# Substitutions in a nanobody against a DUF4926 domain-containing protein

The target was a DUF4926 domain-containing protein from Flavobacteriaceae, and the sequence shown may be just one domain of it. The site was a patch of beta strands and loops mixing hydrophobic, polar and acidic side chains.

Target sequence: MFKLYDVVKSKKEISEDIPIDTTGTVVMVYDEFTPIAYEVEFVNNEMETINVVTVEEEDIRSDSSDL

Starting nanobody (VHH): QVQLAESGGGLVQPGGSLRLSCSASGGISDFHLMGWYRQAPGKQRELVASILILLPDLTNYADSVKGRFTISRDNVEKRVYLEMNNLKPEDTAVYYCNAKRVRLDYWGQGTQVTVSS

Structure prediction before any mutation:
């Protein structure tokens, strides 16, 4: 389960502009749904916003340095 | 400017059905979450149902309406619907359409639903 402002990576192609392993930040949590859903602000390699997209929990993974 | 318009309210007998519709002036594809709330006289506004516009298989319902109400959106991304079946007197309220995009929150003017014999 992710929380607001977690840094994540896409686990699949979300759209043509958002391929697998694209970095994003959680900007909304929808924990009233099953599965839990999120709004994620995805960025390109220049850290420019591509889009804010609704995704399911299984569509993203942690990119935090909590290894 | 976003404007939400509800329709489909009215007077119906217990056990009856109504279908509410909510349209957005620029379509619904700019929103992430849409839903229906209701407010009966003397009560607080409560969530009835919500739907994720980009993941429309994901829906959420108040316990009091599960199995009787269905939220959906149309394929052309212009409207959100609330199909209300087996209506009861306790469903009587003003029903409001709500639409959200990150940090933006929009409300319709409301449509009256009255369930009375």
């Amino acid at each position: 389960m992710f929380k607001l402002y977690d840094v994540v990576k896409s686990k699949k192609e979300i759209s043509e502009d958002i391929p697998i392993d694209t970095t994003g930040t959680v900007v909304m949590v929808y924990d009233e749904f099953t599965p839990i859903a999120y709004e994620v602000e995805f960025v390109n390699n220049e850290m420019e916003t591509i889009n804010v997209v609704t995704v399911e929990e299984e569509d993203i993974r942690s990119d935090s340095s909590d290894l | 400017q976003v404007q939400l318009a509800e329709s489909g309210g009215g007077l119906v007998q217990p056990g009856g059905s109504l279908r509410l519709s909510c349209s957005a002036s620029g379509g619904i594809s700019d929103f992430h979450l849409m839903g229906w709330y209701r407010q009966a006289p003397g009560k607080q506004r409560e969530l009835v149902a919500s739907i994720l516009i980009l993941l429309p298989d994901l829906t959420n319902y108040a316990d009091s309406v599960k199995g009787r109400f269905t939220i959906s959106r149309d394929n052309v991304e212009k409207r959100v619907y609330l199909e209300m079946n087996n209506l009861k007197p306790e469903d009587t309220a003003v029903y409001y359409c709500n639409a959200k995009r990150v940090r933006l929150d929009y409300w319709g003017q409301g449509t009256q639903v009255t369930v009375s014999s």

Numbering runs sequentially along each chain, without an antibody scheme. The target's strands contributed Val27, Met28, Tyr30, Ala37, Glu39 and Val52 through Glu56 to the site, and a loop contributed Glu32 through Pro35. The nanobody approached mainly through its binding loops CDR1 and CDR2.

Every structure and effect on binding here came from computation, not experiment. Each substitution was made in the working design, meaning the best so far, and compared with it.

## Design 1: p.Leu52Val

Binder Leu52, in CDR2, rested against target Tyr30, Phe33 and Thr54. When the binder carried valine there, its predicted affinity fell. No reliable pose emerged, but the shorter side chain may have left this surface poorly covered. Leucine stayed.

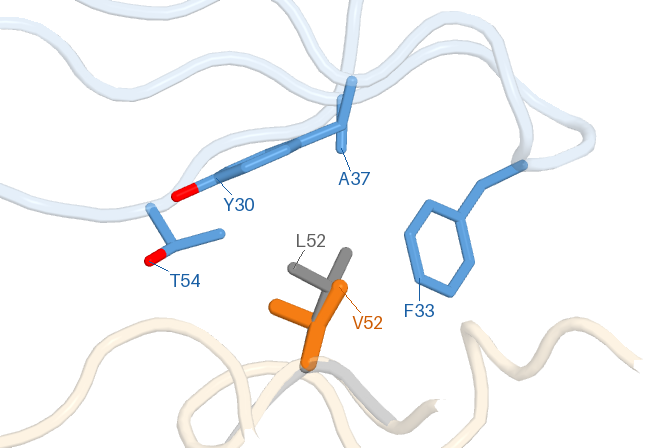
Binder p.Leu52Val is overlaid on the earlier pose, with the old side chain gray, the new one orange and target Tyr30, Phe33 and Thr54 blue. Here and below, any dashes link polar atoms that lie close in one sampled model; the text counts only contacts that most of the models share.

## Design 2: p.Leu58Gly

Binder Leu58, also in CDR2, touched target Phe33, Pro35 and Glu56. On its replacement by glycine, modelled binding suffered, and the substitution was dropped. The pose was uncertain, although removing the side chain plausibly cost packing and loosened the backbone.

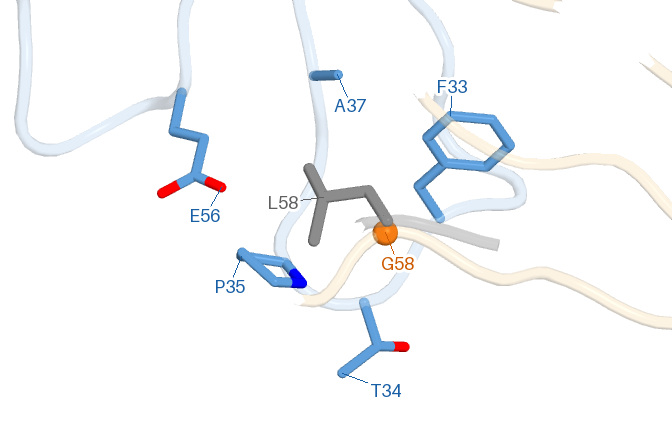
Binder p.Leu58Gly is shown with target Phe33, Pro35 and Glu56.

## Design 3: p.Leu54Glu

Glutamate replaced binder Leu54, a CDR2 residue lying against target Thr54. Relative to the working design, predicted binding improved.

Glu54 kept that contact and added hydrogen bonds to the side chain and backbone of target Thr54. These bonds, which a leucine side chain cannot form, apparently outweighed repulsion from the target's nearby Glu39. Glu54 entered the working design.

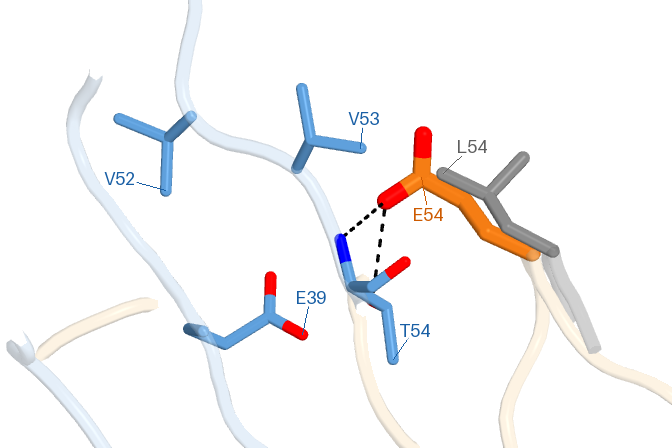
Binder p.Leu54Glu is shown with target Glu39 and Thr54.

## Design 4: p.Leu58Tyr

Binder Leu58 now touched target Phe33 and Pro35. With the working design as the baseline, tyrosine at this position kept expected affinity about level.

Tyr58 preserved those contacts, reached target Ala37 and Glu56, and hydrogen-bonded to the latter. The cost of accommodating a larger, more polar group may have cancelled these additions. Leucine was retained.

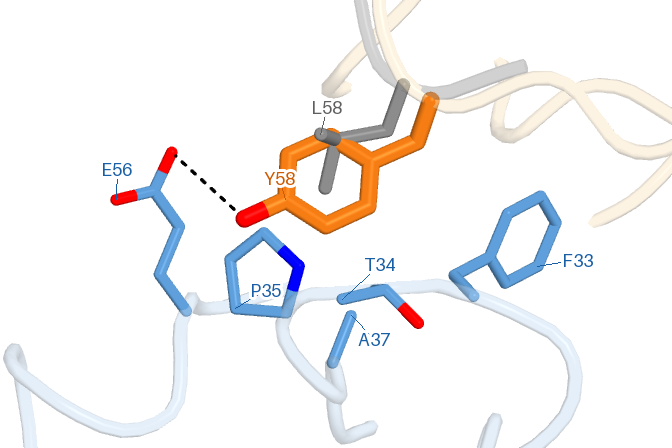
Binder p.Leu58Tyr is shown with target Phe33, Pro35, Ala37 and Glu56.

## Design 5: p.Thr59His

Binder Thr59, in CDR2, only grazed target Phe33. In the histidine variant, predicted recognition of the target was poorer, so threonine stayed. His59 was equally peripheral, while binder Leu58 gained contact with target Glu56. The contacts did not explain the loss.

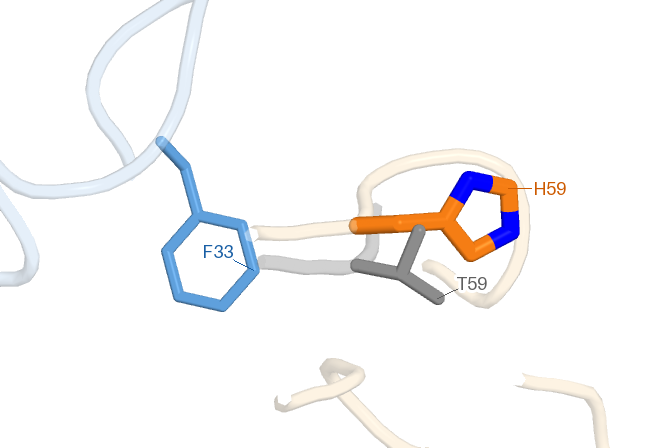
Binder p.Thr59His is shown with target Phe33.

## Design 6: p.Ile51Lys

Binder Ile51, in CDR2, made only glancing contact with target Phe33. When the binder carried lysine instead, its computed affinity fell.

Lys51 remained marginal, and binder Leu55 picked up contact with target Glu56, neither of which accounted for the result. A charge here may have disturbed the nanobody's own packing. Isoleucine was kept.

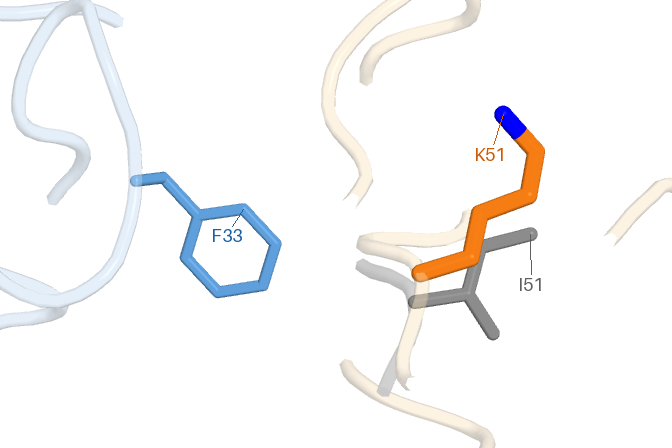
Binder p.Ile51Lys is shown with target Phe33.

## Design 7: p.Arg101Tyr

Binder Arg101, in CDR3, had no persistent contact with the target. On its replacement by tyrosine, predicted binding was essentially unaffected. Tyr101 formed no lasting contact either, which probably explained the tolerance for such different chemistry. The working design kept arginine.

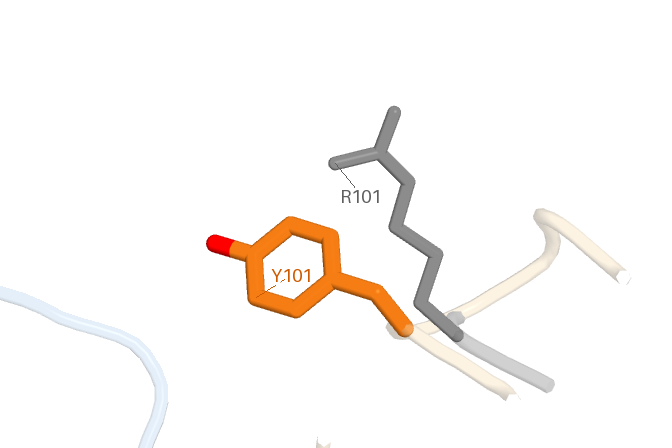
Binder p.Arg101Tyr is shown with no target residue near enough to draw.

## Design 8: p.Leu52Ala

Alanine replaced binder Leu52, which lay against target Tyr30, Phe33 and Thr54. Relative to the working design, modelled binding deteriorated sharply. The variant could not be placed with confidence and was discarded. A methyl group was probably too small to cover the target's aromatic rings.

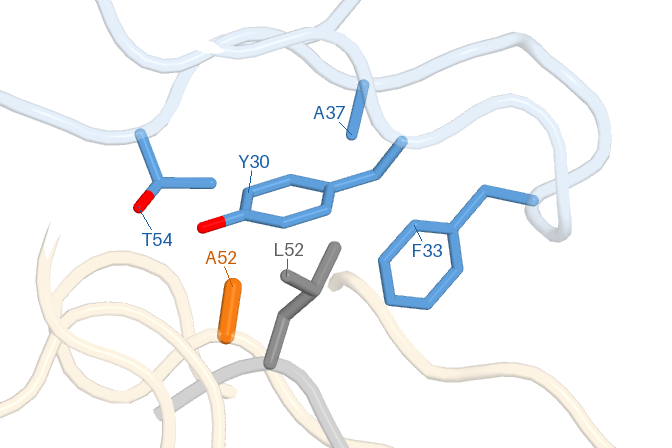
Binder p.Leu52Ala is shown with target Tyr30, Phe33 and Thr54.

## Design 9: p.Leu58Ile

Binder Leu58, resting on target Phe33 and Pro35, was exchanged for its isomer. Against the working design, isoleucine lowered predicted affinity.

Ile58 kept those contacts and added target Glu56, so no lost partner explained the decline. Branching closer to the backbone may have fitted less comfortably. Leucine remained.

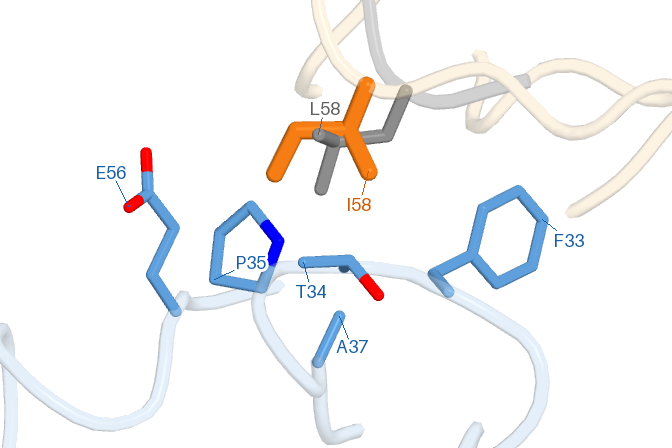
Binder p.Leu58Ile is shown with target Phe33, Pro35 and Glu56.

## Design 10: p.Leu52Trp

Tryptophan took the place of binder Leu52 beside target Tyr30, Phe33 and Thr54. In this variant, computed recognition was far poorer, and leucine stayed. There was no dependable pose. Since smaller residues had also lost ground, the result suggested a space that needed filling but could not hold an indole ring.

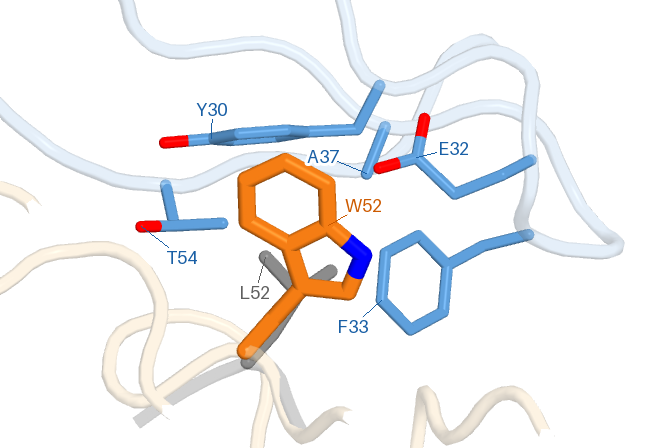
Binder p.Leu52Trp is overlaid on the earlier pose with target Tyr30, Glu32, Phe33 and Thr54.

## Design 11: p.Leu52Phe

A smaller aromatic residue replaced binder Leu52 at its contact with target Tyr30, Phe33 and Thr54. When the binder carried phenylalanine, its expected affinity fell steeply. The pose was again unresolved, but even a single rigid ring seemed a poor fit despite its hydrophobicity. The substitution was dropped.

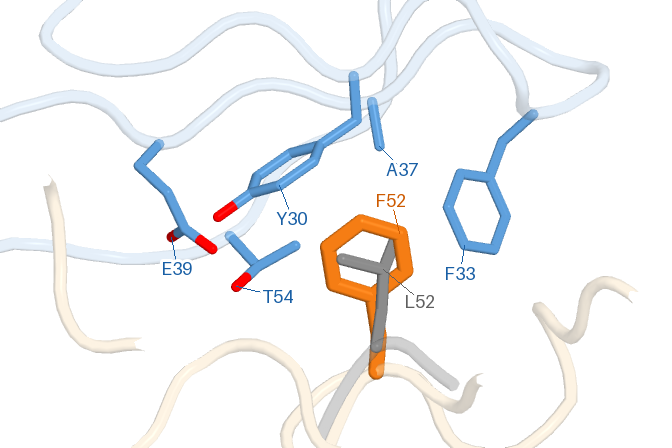
Binder p.Leu52Phe is shown with target Tyr30, Phe33 and Thr54.

## Design 12: p.His32Lys

Binder His32, in CDR1, touched target Glu39 and Val52 and hydrogen-bonded to Glu39. On its replacement by lysine, predicted binding improved greatly.

Lys32 kept the packing while forming a salt bridge with target Glu39 and a hydrogen bond to the backbone of target Val52. Its long, positively charged side chain probably suited this acidic spot better than histidine, which is mostly neutral. It may also have eased repulsion between target Glu39 and binder Glu54. Lys32 joined Glu54 in the working design.

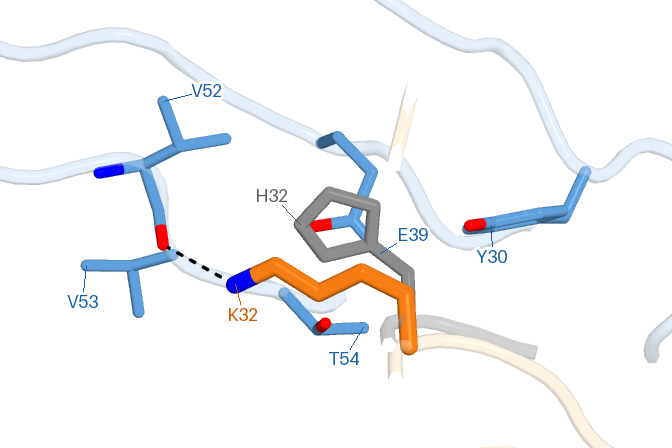
Binder p.His32Lys is shown with target Glu39 and Val52.

## Design 13: p.Leu58Arg

Arginine replaced binder Leu58, which still touched target Phe33 and Pro35. Relative to the updated working design, modelled binding deteriorated.

Arg58 retained those contacts and formed a salt bridge with target Glu56, while binder Val102 gained contact with target Val27. The new ion pair perhaps failed to repay the cost of bringing a charge beside a hydrophobic patch. Leucine was kept.

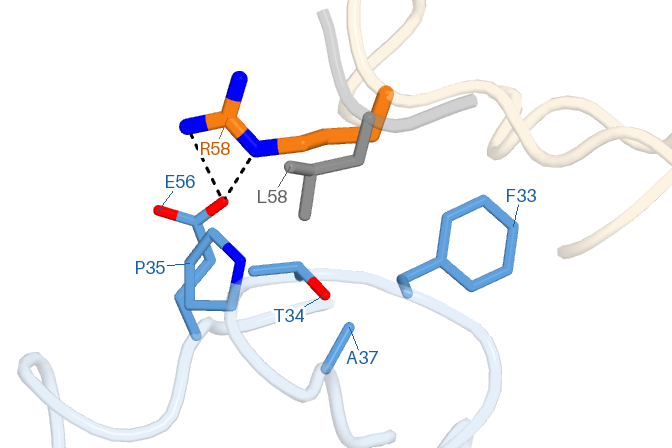
Binder p.Leu58Arg is shown with target Phe33, Pro35 and Glu56.

## Design 14: p.Leu52Ile

Binder Leu52, seated against target Tyr30, Phe33 and Thr54, became isoleucine. With the working design as the baseline, this lowered computed affinity, so leucine stayed. Ile52 touched the same residues and had the same size, which suggested that the position of the branch mattered.

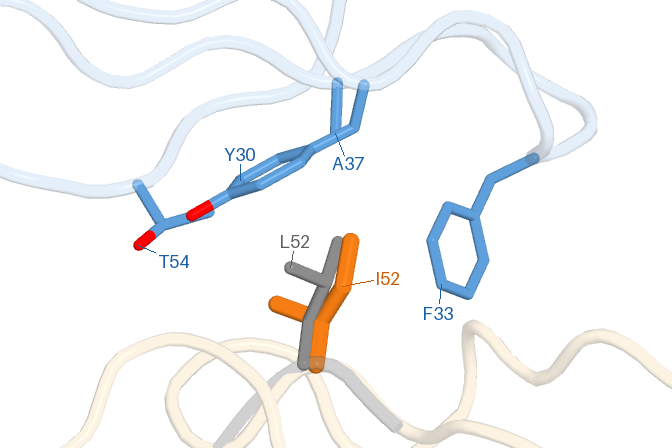
Binder p.Leu52Ile is shown with target Tyr30, Phe33 and Thr54.

## Design 15: p.Leu52Tyr

Tyrosine replaced binder Leu52 where it met target Tyr30, Phe33 and Thr54. In this variant, predicted recognition was much poorer. As with the other aromatic replacements, no trustworthy pose emerged, and crowding was a plausible cause. The working design was unchanged.

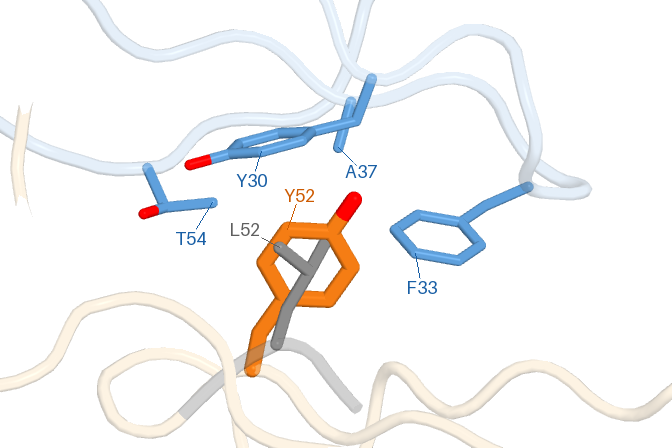
Binder p.Leu52Tyr is shown with target Tyr30, Phe33 and Thr54.

## Design 16: p.Glu54Leu

Binder Glu54 lay near target Glu39, touching and hydrogen-bonding to target Thr54. When the binder carried the original leucine again, now alongside Lys32, its predicted affinity fell sharply.

Leu54 merely brushed target Thr54, and the hydrogen bonds were gone. This reversal isolated the contribution of Glu54, suggesting that its polar contacts still mattered with Lys32 present. Glutamate was retained.

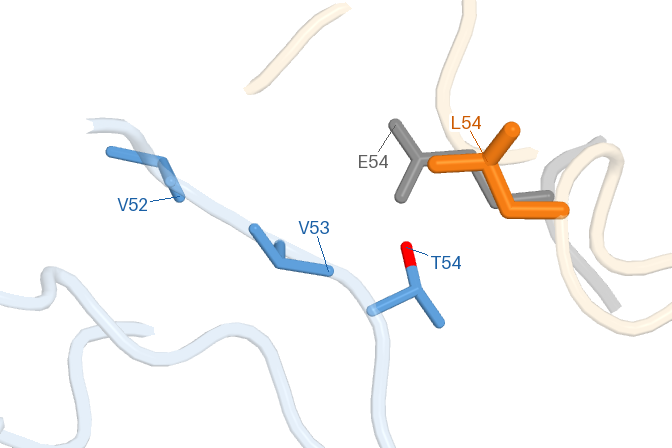
Binder p.Glu54Leu is shown with target Val52, Val53 and Thr54.

## Design 17: p.Leu55Asn

Binder Leu55, in CDR2, lay along target Thr54 and Val55. On its replacement by asparagine, modelled binding suffered heavily. Asn55 only skimmed target Thr54 and Glu56, so the polar amide apparently could not reproduce leucine's packing along the strand. Leucine stayed.

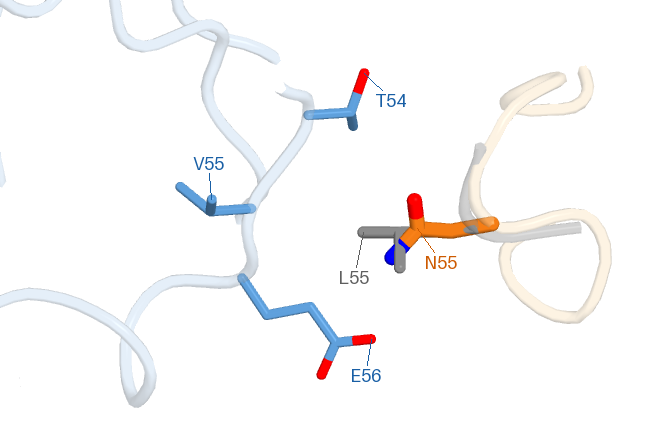
Binder p.Leu55Asn is shown with target Thr54, Val55 and Glu56.

## Design 18: p.Lys32Val

Valine replaced binder Lys32, which paired with target Glu39 and hydrogen-bonded to the backbone of target Val52. Relative to the working design, expected binding deteriorated greatly.

Val32 touched target Tyr30 and Glu39 but made neither polar interaction. Nonpolar contact seemed a poor exchange for charge pairing here, and lysine was kept.

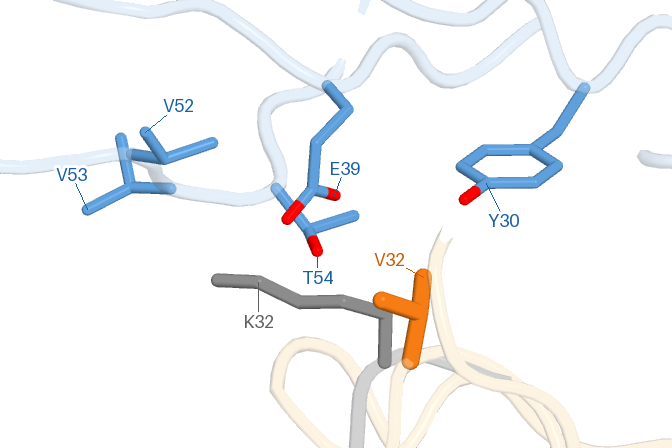
Binder p.Lys32Val is shown with target Tyr30, Glu39 and Val52.

## Design 19: p.Leu55Ala

Binder Leu55, in contact with target Thr54 and Val55, was shortened to alanine. Against the working design, this lowered predicted affinity, and leucine remained.

Ala55 scarcely reached target Thr54, again pointing to lost packing. The decline was milder than with asparagine, perhaps because alanine brought no polar group to the interface.

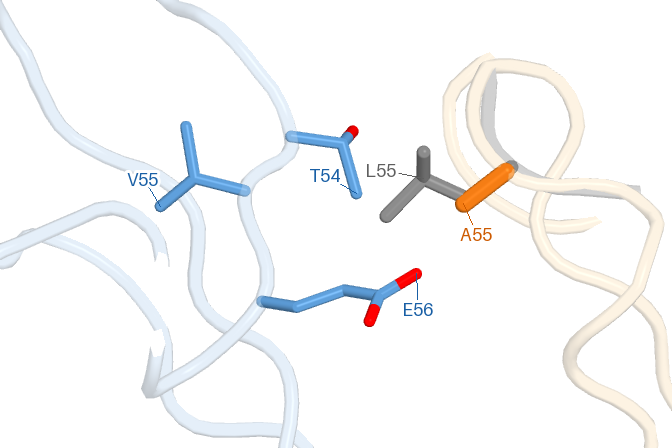
Binder p.Leu55Ala is shown with target Thr54, Val55 and Glu56.

## The final design: p.His32Lys/p.Leu54Glu

The best design overall carried p.His32Lys/p.Leu54Glu. It was predicted to bind far better than the starting nanobody, and its interface was modelled with confidence.

Final sequence: QVQLAESGGGLVQPGGSLRLSCSASGGISDFKLMGWYRQAPGKQRELVASILIELPDLTNYADSVKGRFTISRDNVEKRVYLEMNNLKPEDTAVYYCNAKRVRLDYWGQGTQVTVSS

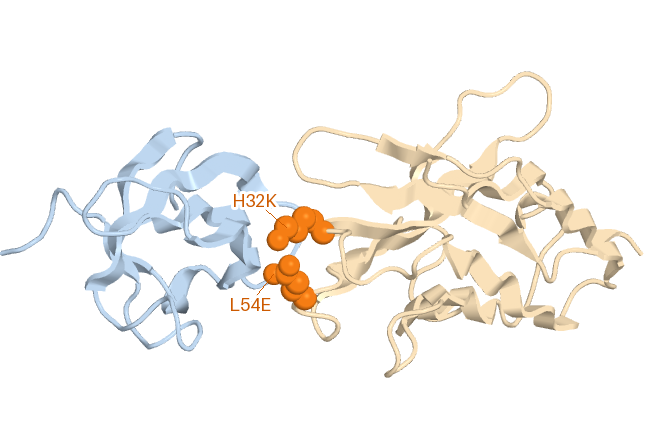
The whole final complex is shown with the target pale blue, the binder pale orange and the side chains of p.His32Lys/p.Leu54Glu as orange spheres.

## What this target wanted from a binder

The predictions favored well-placed polar interactions beside closely fitted hydrophobic packing. At binder position 32 they favored lysine, whose positive charge reached target Glu39 and the backbone of target Val52. At binder position 54 they favored glutamate, a hydrogen-bond acceptor for target Thr54, despite the negative charge nearby.

Leucines carried most of the modelled packing. Binder Leu52 suited target Tyr30, Phe33 and Thr54 better than every smaller, beta-branched or aromatic replacement tried. Binder Leu55 supplied nonpolar reach to target Thr54 and Val55. Binder Leu58 covered target Phe33 and Pro35, where tyrosine was tolerated but glycine, isoleucine and arginine were disfavored. Binder Leu33 and framework Asn60 also touched target Phe33 and its neighbors, but were never varied.

The predictions argued against valine at binder position 32, leucine at 54, and alanine or asparagine at 55. They also disfavored lysine at 51 and histidine at 59, although those positions hardly met the target. Extra contacts alone were an unreliable guide, since even a new salt bridge could accompany weaker predicted binding.